# Side-chain replacements in a minibinder against a gammaproteobacterial lysozyme

The target is a lysozyme from Gammaproteobacteria.

Target sequence: MTLSSTSDIQDAECDALTKADLERIAAQVNPSIKVKTTETQLAAIYSFSYNVGANAFIKSTMLKKLNAGDYAGACDELKRWVYAGGKKWKGLMNRRDVEYEVCTWSQR

Starting minibinder sequence: QGLRELPPAERARVVAALERLFAEFRRSGGSDEGIRRVLRELERRFPDVAESLAAIVVAYAAVYYRSGAESAERYLERFKELIQ

A model of the two together, with the target as the first chain:
Amino acid sequence: MTLSSTSDIQDAECDALTKADLERIAAQVNPSIKVKTTETQLAAIYSFSYNVGANAFIKSTMLKKLNAGDYAGACDELKRWVYAGGKKWKGLMNRRDVEYEVCTWSQR
Amino acid sequence: QGLRELPPAERARVVAALERLFAEFRRSGGSDEGIRRVLRELERRFPDVAESLAAIVVAYAAVYYRSGAESAERYLERFKELIQ
Repeated sequence: MTLSSTSDIQDAECDALTKADLERIAAQVNPSIKVKTTETQLAAIYSFSYNVGANAFIKSTMLKKLNAGDYAGACDELKRWVYAGGKKWKGLMNRRDVEYEVCTWSQR
Repeated sequence: QGLRELPPAERARVVAALERLFAEFRRSGGSDEGIRRVLRELERRFPDVAESLAAIVVAYAAVYYRSGAESAERYLERFKELIQ
């Protein structure tokens, strides 16, 4: 609740990012993935899950579509995750655009 | 602000910075301080696209730790093509 700006979110991420955090995210999300994924699909999933939380990914329509084999539809779901505190944030939109590009890389 | 919306000269500066900062990260042995420095420097130098760059950095690090430096560099090369 106290973080209200994109800059504040960015600063906290810089101070917290560790190898252990990324390994923890992978350990949390990997068991939920029931289909083959490429390196770049996983990178997109890990970047997304690090930003929004592993539980959010696990409960997401993105994961449901991924596990159904709908890789393109799963990547499209990233575009919906642009809200914080009920507001749409340009910074989140920009972040999802990168993750979308990474997610769809193997499909191009 | 999206990366491809930057002027060509600024996009070139972003690419050069990514190359240099990720090389420093790899030389650090993939240290936590190394990846944090990449984020800090990119935010300081390119604040208008900091969120886009943060996504790149987190994805690069995830590939690096999971699959190694060669895989992470392939990711970066593909992304450099997209920026330019």

Nothing here has been assayed; every structure and every effect on binding is a model's prediction.

Trial 1. Following D32S + A55Q, the target is predicted to be bound far less well than by the starting design, which remains the parent sequence. In the parent, binder D32 lies against target T18 and hydrogen-bonds to the backbone of target K19, while binder A55, in helix 3, rests on target R95 and V98. The variant cannot be placed reliably on the target. Glutamine may be too large for the alanine's site, but the change in helix 2 at position 32 could also contribute.

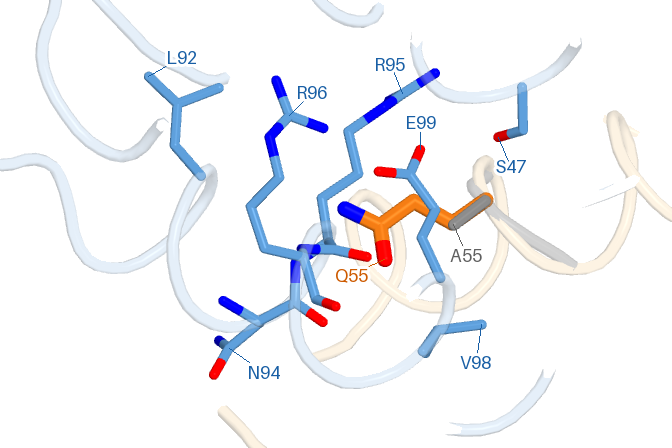
A55Q laid onto the parent's pose, with the old side chain gray, the new one orange and target residues, including S47, R95 and V98, blue. Here and below, any dashes link polar atoms that lie close in one sampled model; the description keeps to bonds found in a majority of the models.

Trial 2. Our model suggests that Q1M + A50D hinders recognition of the target, and the parent sequence is kept. The binder's first residue only grazes the target as either glutamine or methionine. In helix 3, binder A50 is marginally in contact with target Q10, whereas D50 hydrogen-bonds to target N94. Elsewhere, binder R36 and E43 stop packing against target D15 and Q10, respectively, and binder E51 loses its salt bridge to target R95. The new bond may not repay this wider disturbance.

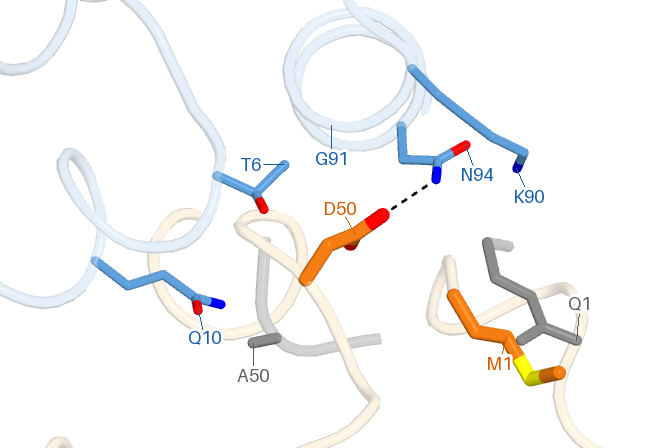
A50D and Q1M, shown with target Q10, K90, G91 and N94.

Trial 3. Predicted binding after E51D + A55G is weaker, so neither replacement is retained. Binder D51 still meets target G91 but lacks the longer glutamate's salt bridge to target R95. Without the alanine methyl group, binder G55 only brushes target S47, R95 and V98, and binder F79 also parts from target W105. Glycine may both leave a gap and destabilize helix 3, although this trial does not separate the two replacements.

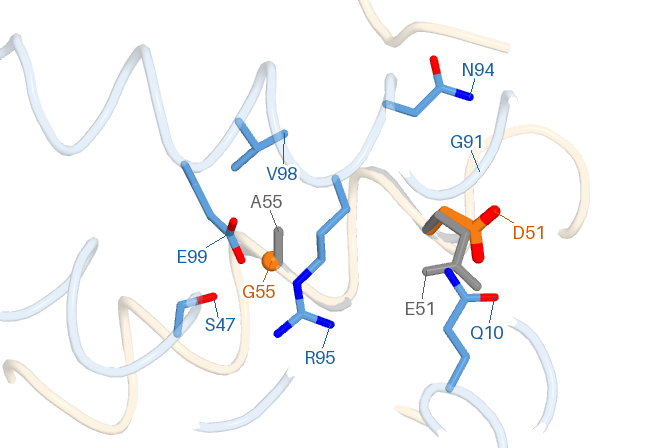
E51D and A55G, shown with target S47, G91, R95 and V98.

Trial 4. Against the parent sequence, Y65N is predicted to give a far poorer binder and is discarded. Binder Y65, in helix 3, lies against target K19 and L22, and with asparagine in its place no dependable bound arrangement emerges. Because this replacement is made alone, the loss can be assigned to position 65. The aromatic ring probably covers the leucine and the aliphatic part of the lysine in a way that a short polar amide cannot.

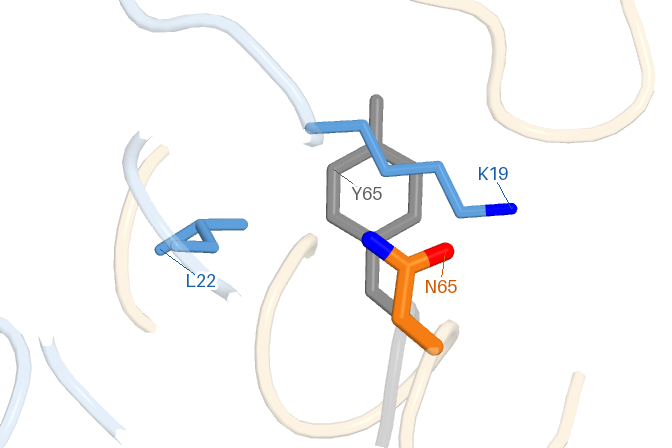
Y65N, shown with target K19 and L22.

Trial 5. Following S52V + A55S, the target is expected to be bound much less well than by the parent sequence, which stands. In helix 3, binder V52 settles against target N94 and V98, which serine hardly reaches. Binder S55 forms a backbone hydrogen bond with target S47 but gives up the alanine's packing on target R95 and V98. Helix 2 also loses interactions with target Q10, C14 and L17. A hydroxyl may suit position 55 poorly, or the branched valine may shift the binder.

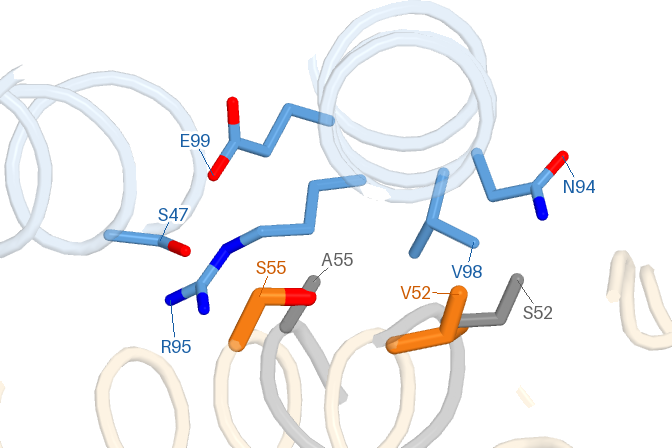
A55S and S52V, shown with target S47, N94, R95 and V98.

Trial 6. Our model suggests that S52T + A59S severely hinders recognition of the target, and the pair is dropped. Binder T52 gains contact with target V98, but S59, further along helix 3, only skims target A43, on which the alanine rests. A salt bridge forms between binder R40 and target D15, while that between binder R74 and target E39 disappears. Branching at position 52 is again a possible cause, as is added polarity at position 59.

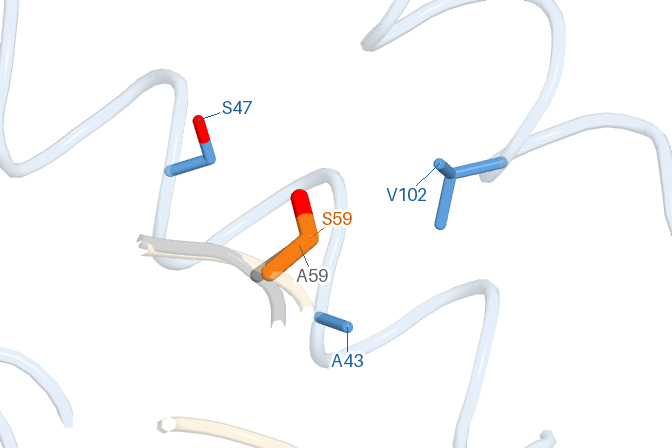
A59S, shown with target A43, S47 and V102.

Trial 7. Computed binding after E51M is about the same, and the parent sequence is unchanged. Binder M51 trades the salt bridge with target R95 for packing across target T6, I9, G91, L92 and R95. Meanwhile, binder S71 and R74 lose their polar interactions with target E39. The nonpolar gains may offset the polar losses, and a negative charge does not appear essential at position 51.

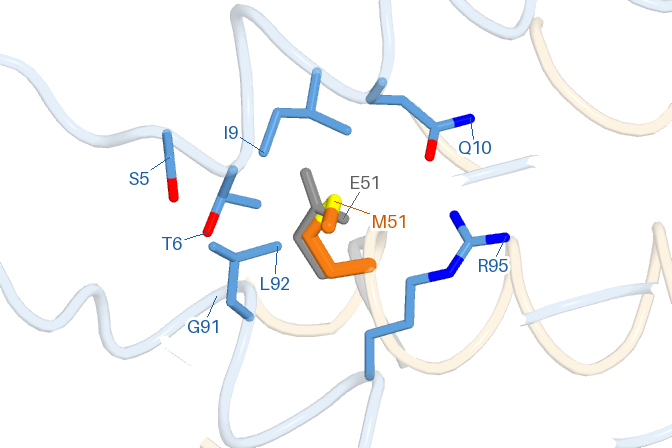
E51M, shown with target T6, I9, G91, L92 and R95.

Trial 8. Against the parent sequence, A55L + R66L is predicted to yield a much poorer binder and is not kept. The replacements remove binder R66, which hydrogen-bonds to target Y46 from helix 3, and enlarge the residue facing target R95 and V98. The resulting complex is too uncertain for its contacts to be read. Variants with glutamine, glycine, serine or leucine at position 55 all fare worse, suggesting a site fitted to alanine, though each carries a second replacement.

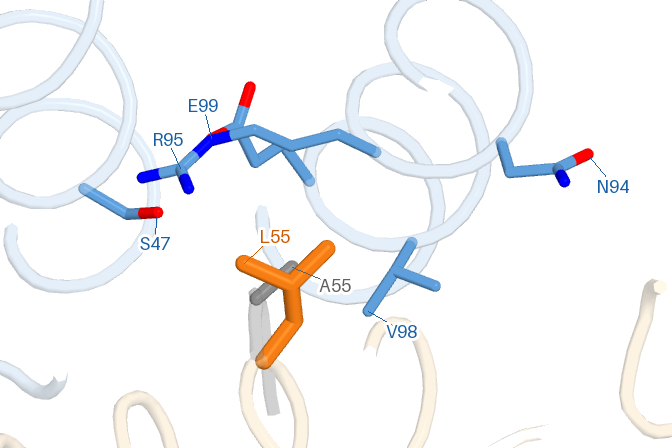
A55L, shown with target S47, R95, V98 and E99.

Trial 9. Following L39A + A62Y, the target is predicted to be bound better, and this variant becomes the parent sequence. In helix 3, binder A62 meets only target Y46, whereas Y62 also reaches target L22. In helix 2, binder A39 keeps the leucine's contact with target C14 but releases target L17. The tyrosine plausibly fills a hydrophobic space that alanine leaves open, although its effect is not separated from that of shortening residue 39.

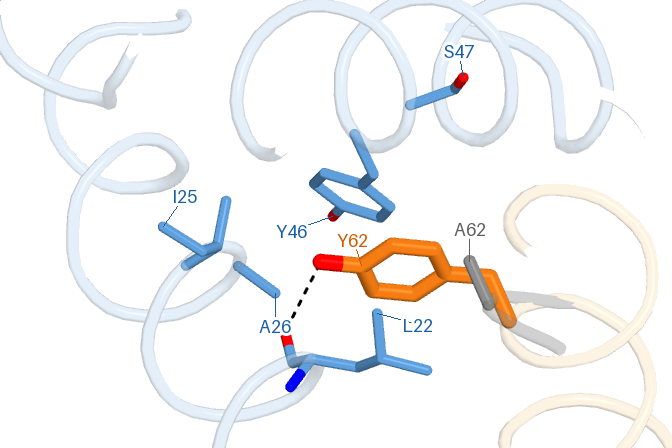
A62Y, shown with target L22, I25, A26 and Y46.

Trial 10. Our model suggests that Y75H enhances recognition of the target, and it is carried forward. In the parent sequence, binder Y75, in helix 4, lies against target E39, T40 and W105 and hydrogen-bonds to the T40 backbone. H75 stays against target T40 and hydrogen-bonds to target E39 instead, while binder R66 gains packing on target Y46. The smaller, more polar ring may be a better fit beside the glutamate.

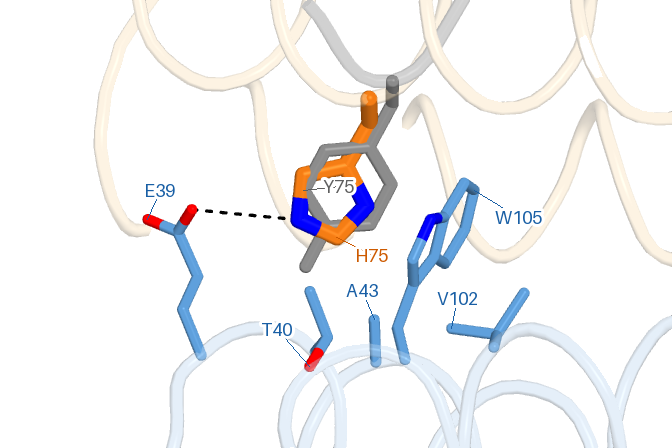
Y75H, shown with target E39, T40 and W105.

Trial 11. Modelled binding after Y65Q + R78D is far weaker, so the parent sequence stands. Binder Q65 still touches target K19 and L22. In helix 4, binder D78 stays on target W105 and turns a like-charge approach to target R108 into a salt bridge. However, binder R36 loses its hold on target L17, and binder Y62 its hydrogen bond to the backbone of target L22. Given trial 4, removal of the ring at position 65 is the likelier cause, and the improved charge pairing does not rescue the variant.

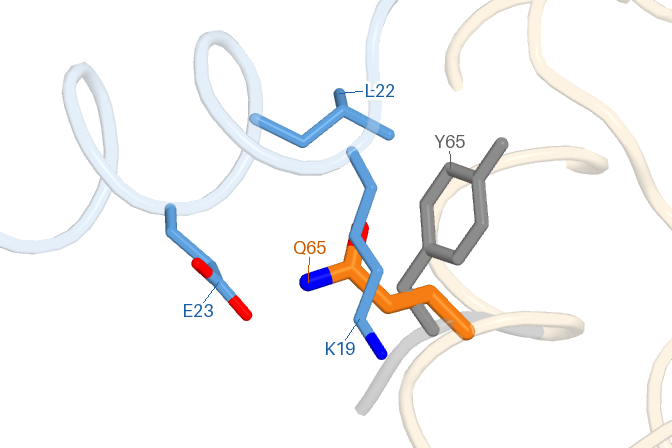
Y65Q, shown with target K19, L22 and E23.

Trial 12. Against the parent sequence, S52G + L82W is predicted to make a better binder, and both replacements are adopted. Binder L82, in helix 4, contacts only target E101, whereas W82 spreads over target D97, V98 and E101 and hydrogen-bonds to the last. Binder residue 52 remains at the margin of contact, binder I56 comes to rest on target V98, and binder H75 loses its hydrogen bond to target E39. The indole's broad face and NH donor offer a likely explanation, but glycine may also let helix 3 approach more closely.

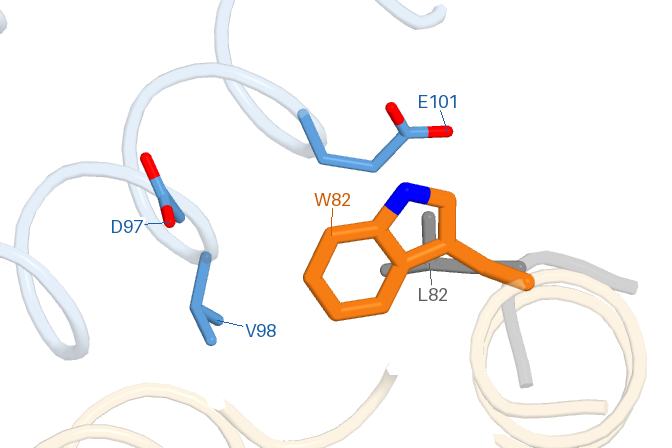
L82W, shown with target D97, V98 and E101.

Trial 13. Following V58G + R66Q, the target is expected to be bound about as well as by the parent sequence, which is retained. Binder V58 and R66, both in helix 3, sit against target S47 and E39, respectively. G58 only grazes target L17 and Q66 scarcely reaches target E39, while binder R36 gains contact with target A16. Neither original side chain appears critical in this background.

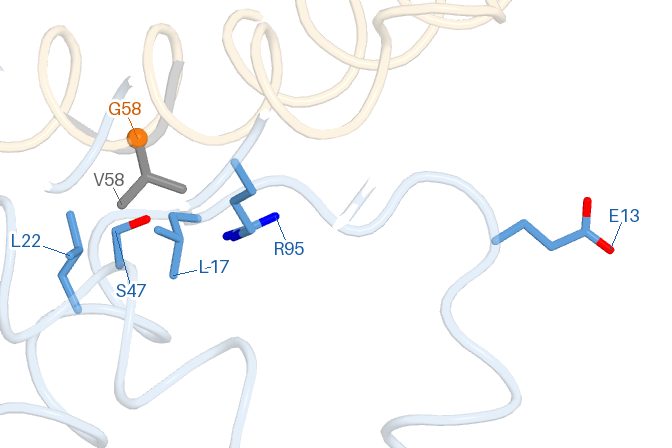
V58G, shown with target L17, L22 and S47.

Trial 14. Predicted binding after E51D + V58I is essentially the same, and the pair is not carried forward. Binder D51 meets target G91 as the glutamate does, and the larger I58 adds target L17 to the valine's contact with target S47, without evident benefit. The tolerance of E51D here points toward A55G as the cause of the loss in trial 3, although the parent sequence has since changed.

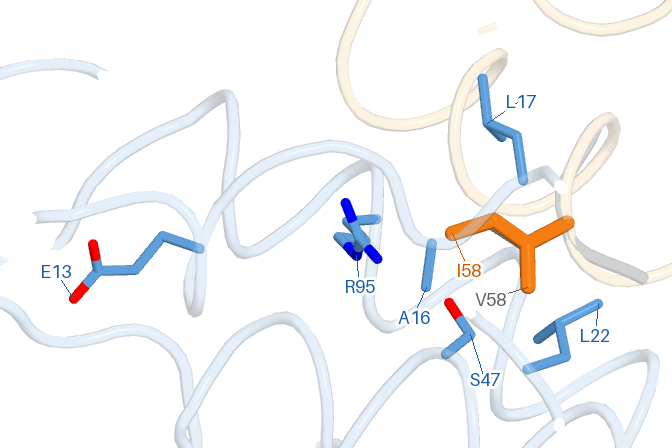
V58I, shown with target E13, L17 and S47.

Trial 15. Against the parent sequence, E43K is predicted to leave binding largely unchanged and is not adopted. Binder E43, in helix 2, lies against target Q10, whereas K43 forms a salt bridge with target D15. Such a pair often gains little when water competes for both charges, which may explain why exchanging one contact for the other makes no clear difference.

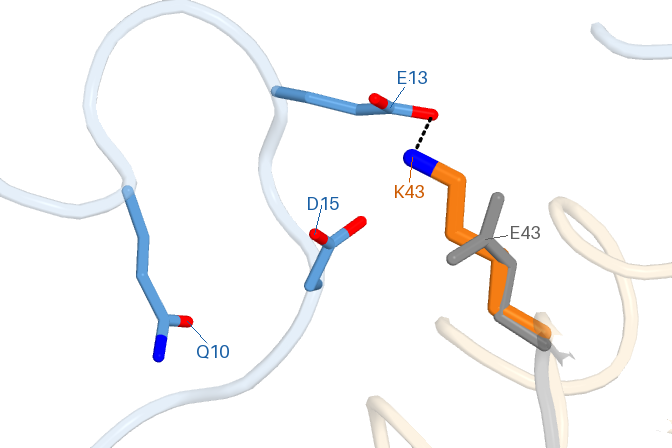
E43K, shown with target Q10, E13 and D15.

Trial 16. Our model suggests that I56M has little effect on recognition of the target, and the parent sequence is kept. At this helix 3 position, isoleucine and methionine both rest on target V98, and no other contact changes. The site appears to accept either a branched or a flexible hydrophobic side chain of this size.

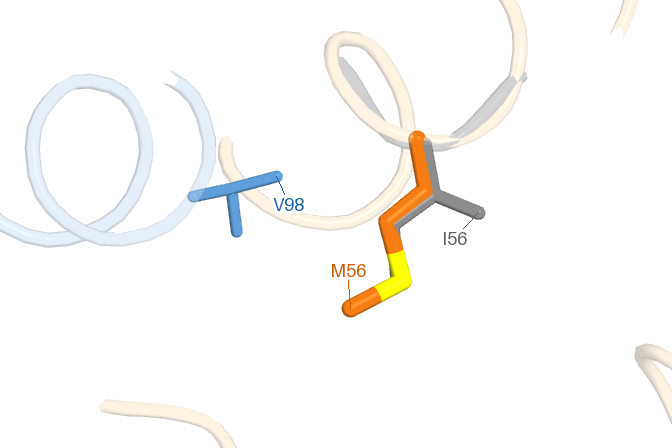
I56M, shown with target V98.

The best design overall is that of trial 12. It carries L39A + S52G + A62Y + Y75H + L82W, has a confidently modelled interface and is predicted to bind far better than the starting design.

Final sequence: QGLRELPPAERARVVAALERLFAEFRRSGGSDEGIRRVARELERRFPDVAEGLAAIVVAYAYVYYRSGAESAERHLERFKEWIQ

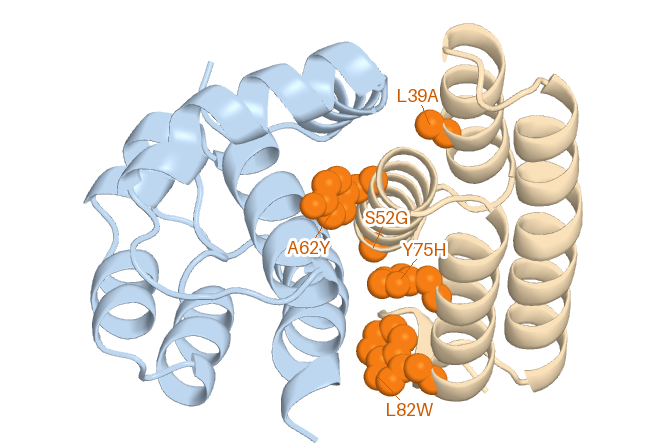
The final complex, with the target pale blue, the binder pale orange and side chains that differ from the start as orange spheres.

The predictions favor a binder that presents aromatic side chains to two regions of this target. From helix 3, binder Y62 covers target L22, L42, A43 and Y46, while binder Y65 covers target T18, K19 and L22 and hydrogen-bonds to the backbone of target L17. From helix 4, binder F79 and W82 together cover target D97, V98, E101, V102 and W105, and histidine is preferred to tyrosine at binder position 75, beside target T40. The preferences at positions 65 and 75 rest on single replacements, those at 62 and 82 rest on pairs, and F79 is untested.

Facing target V98, the favored arrangement is alanine at binder position 55, a medium-sized hydrophobic residue at 56 and possibly glycine at 52. Binder positions 43, 51, 58 and 66 tolerate some variation, and no variant with an added salt bridge improves predicted binding. The predictions argue against replacing binder Y65 with a polar amide and, less certainly, against changing A55, placing a branched residue at position 52 or introducing serine at position 59.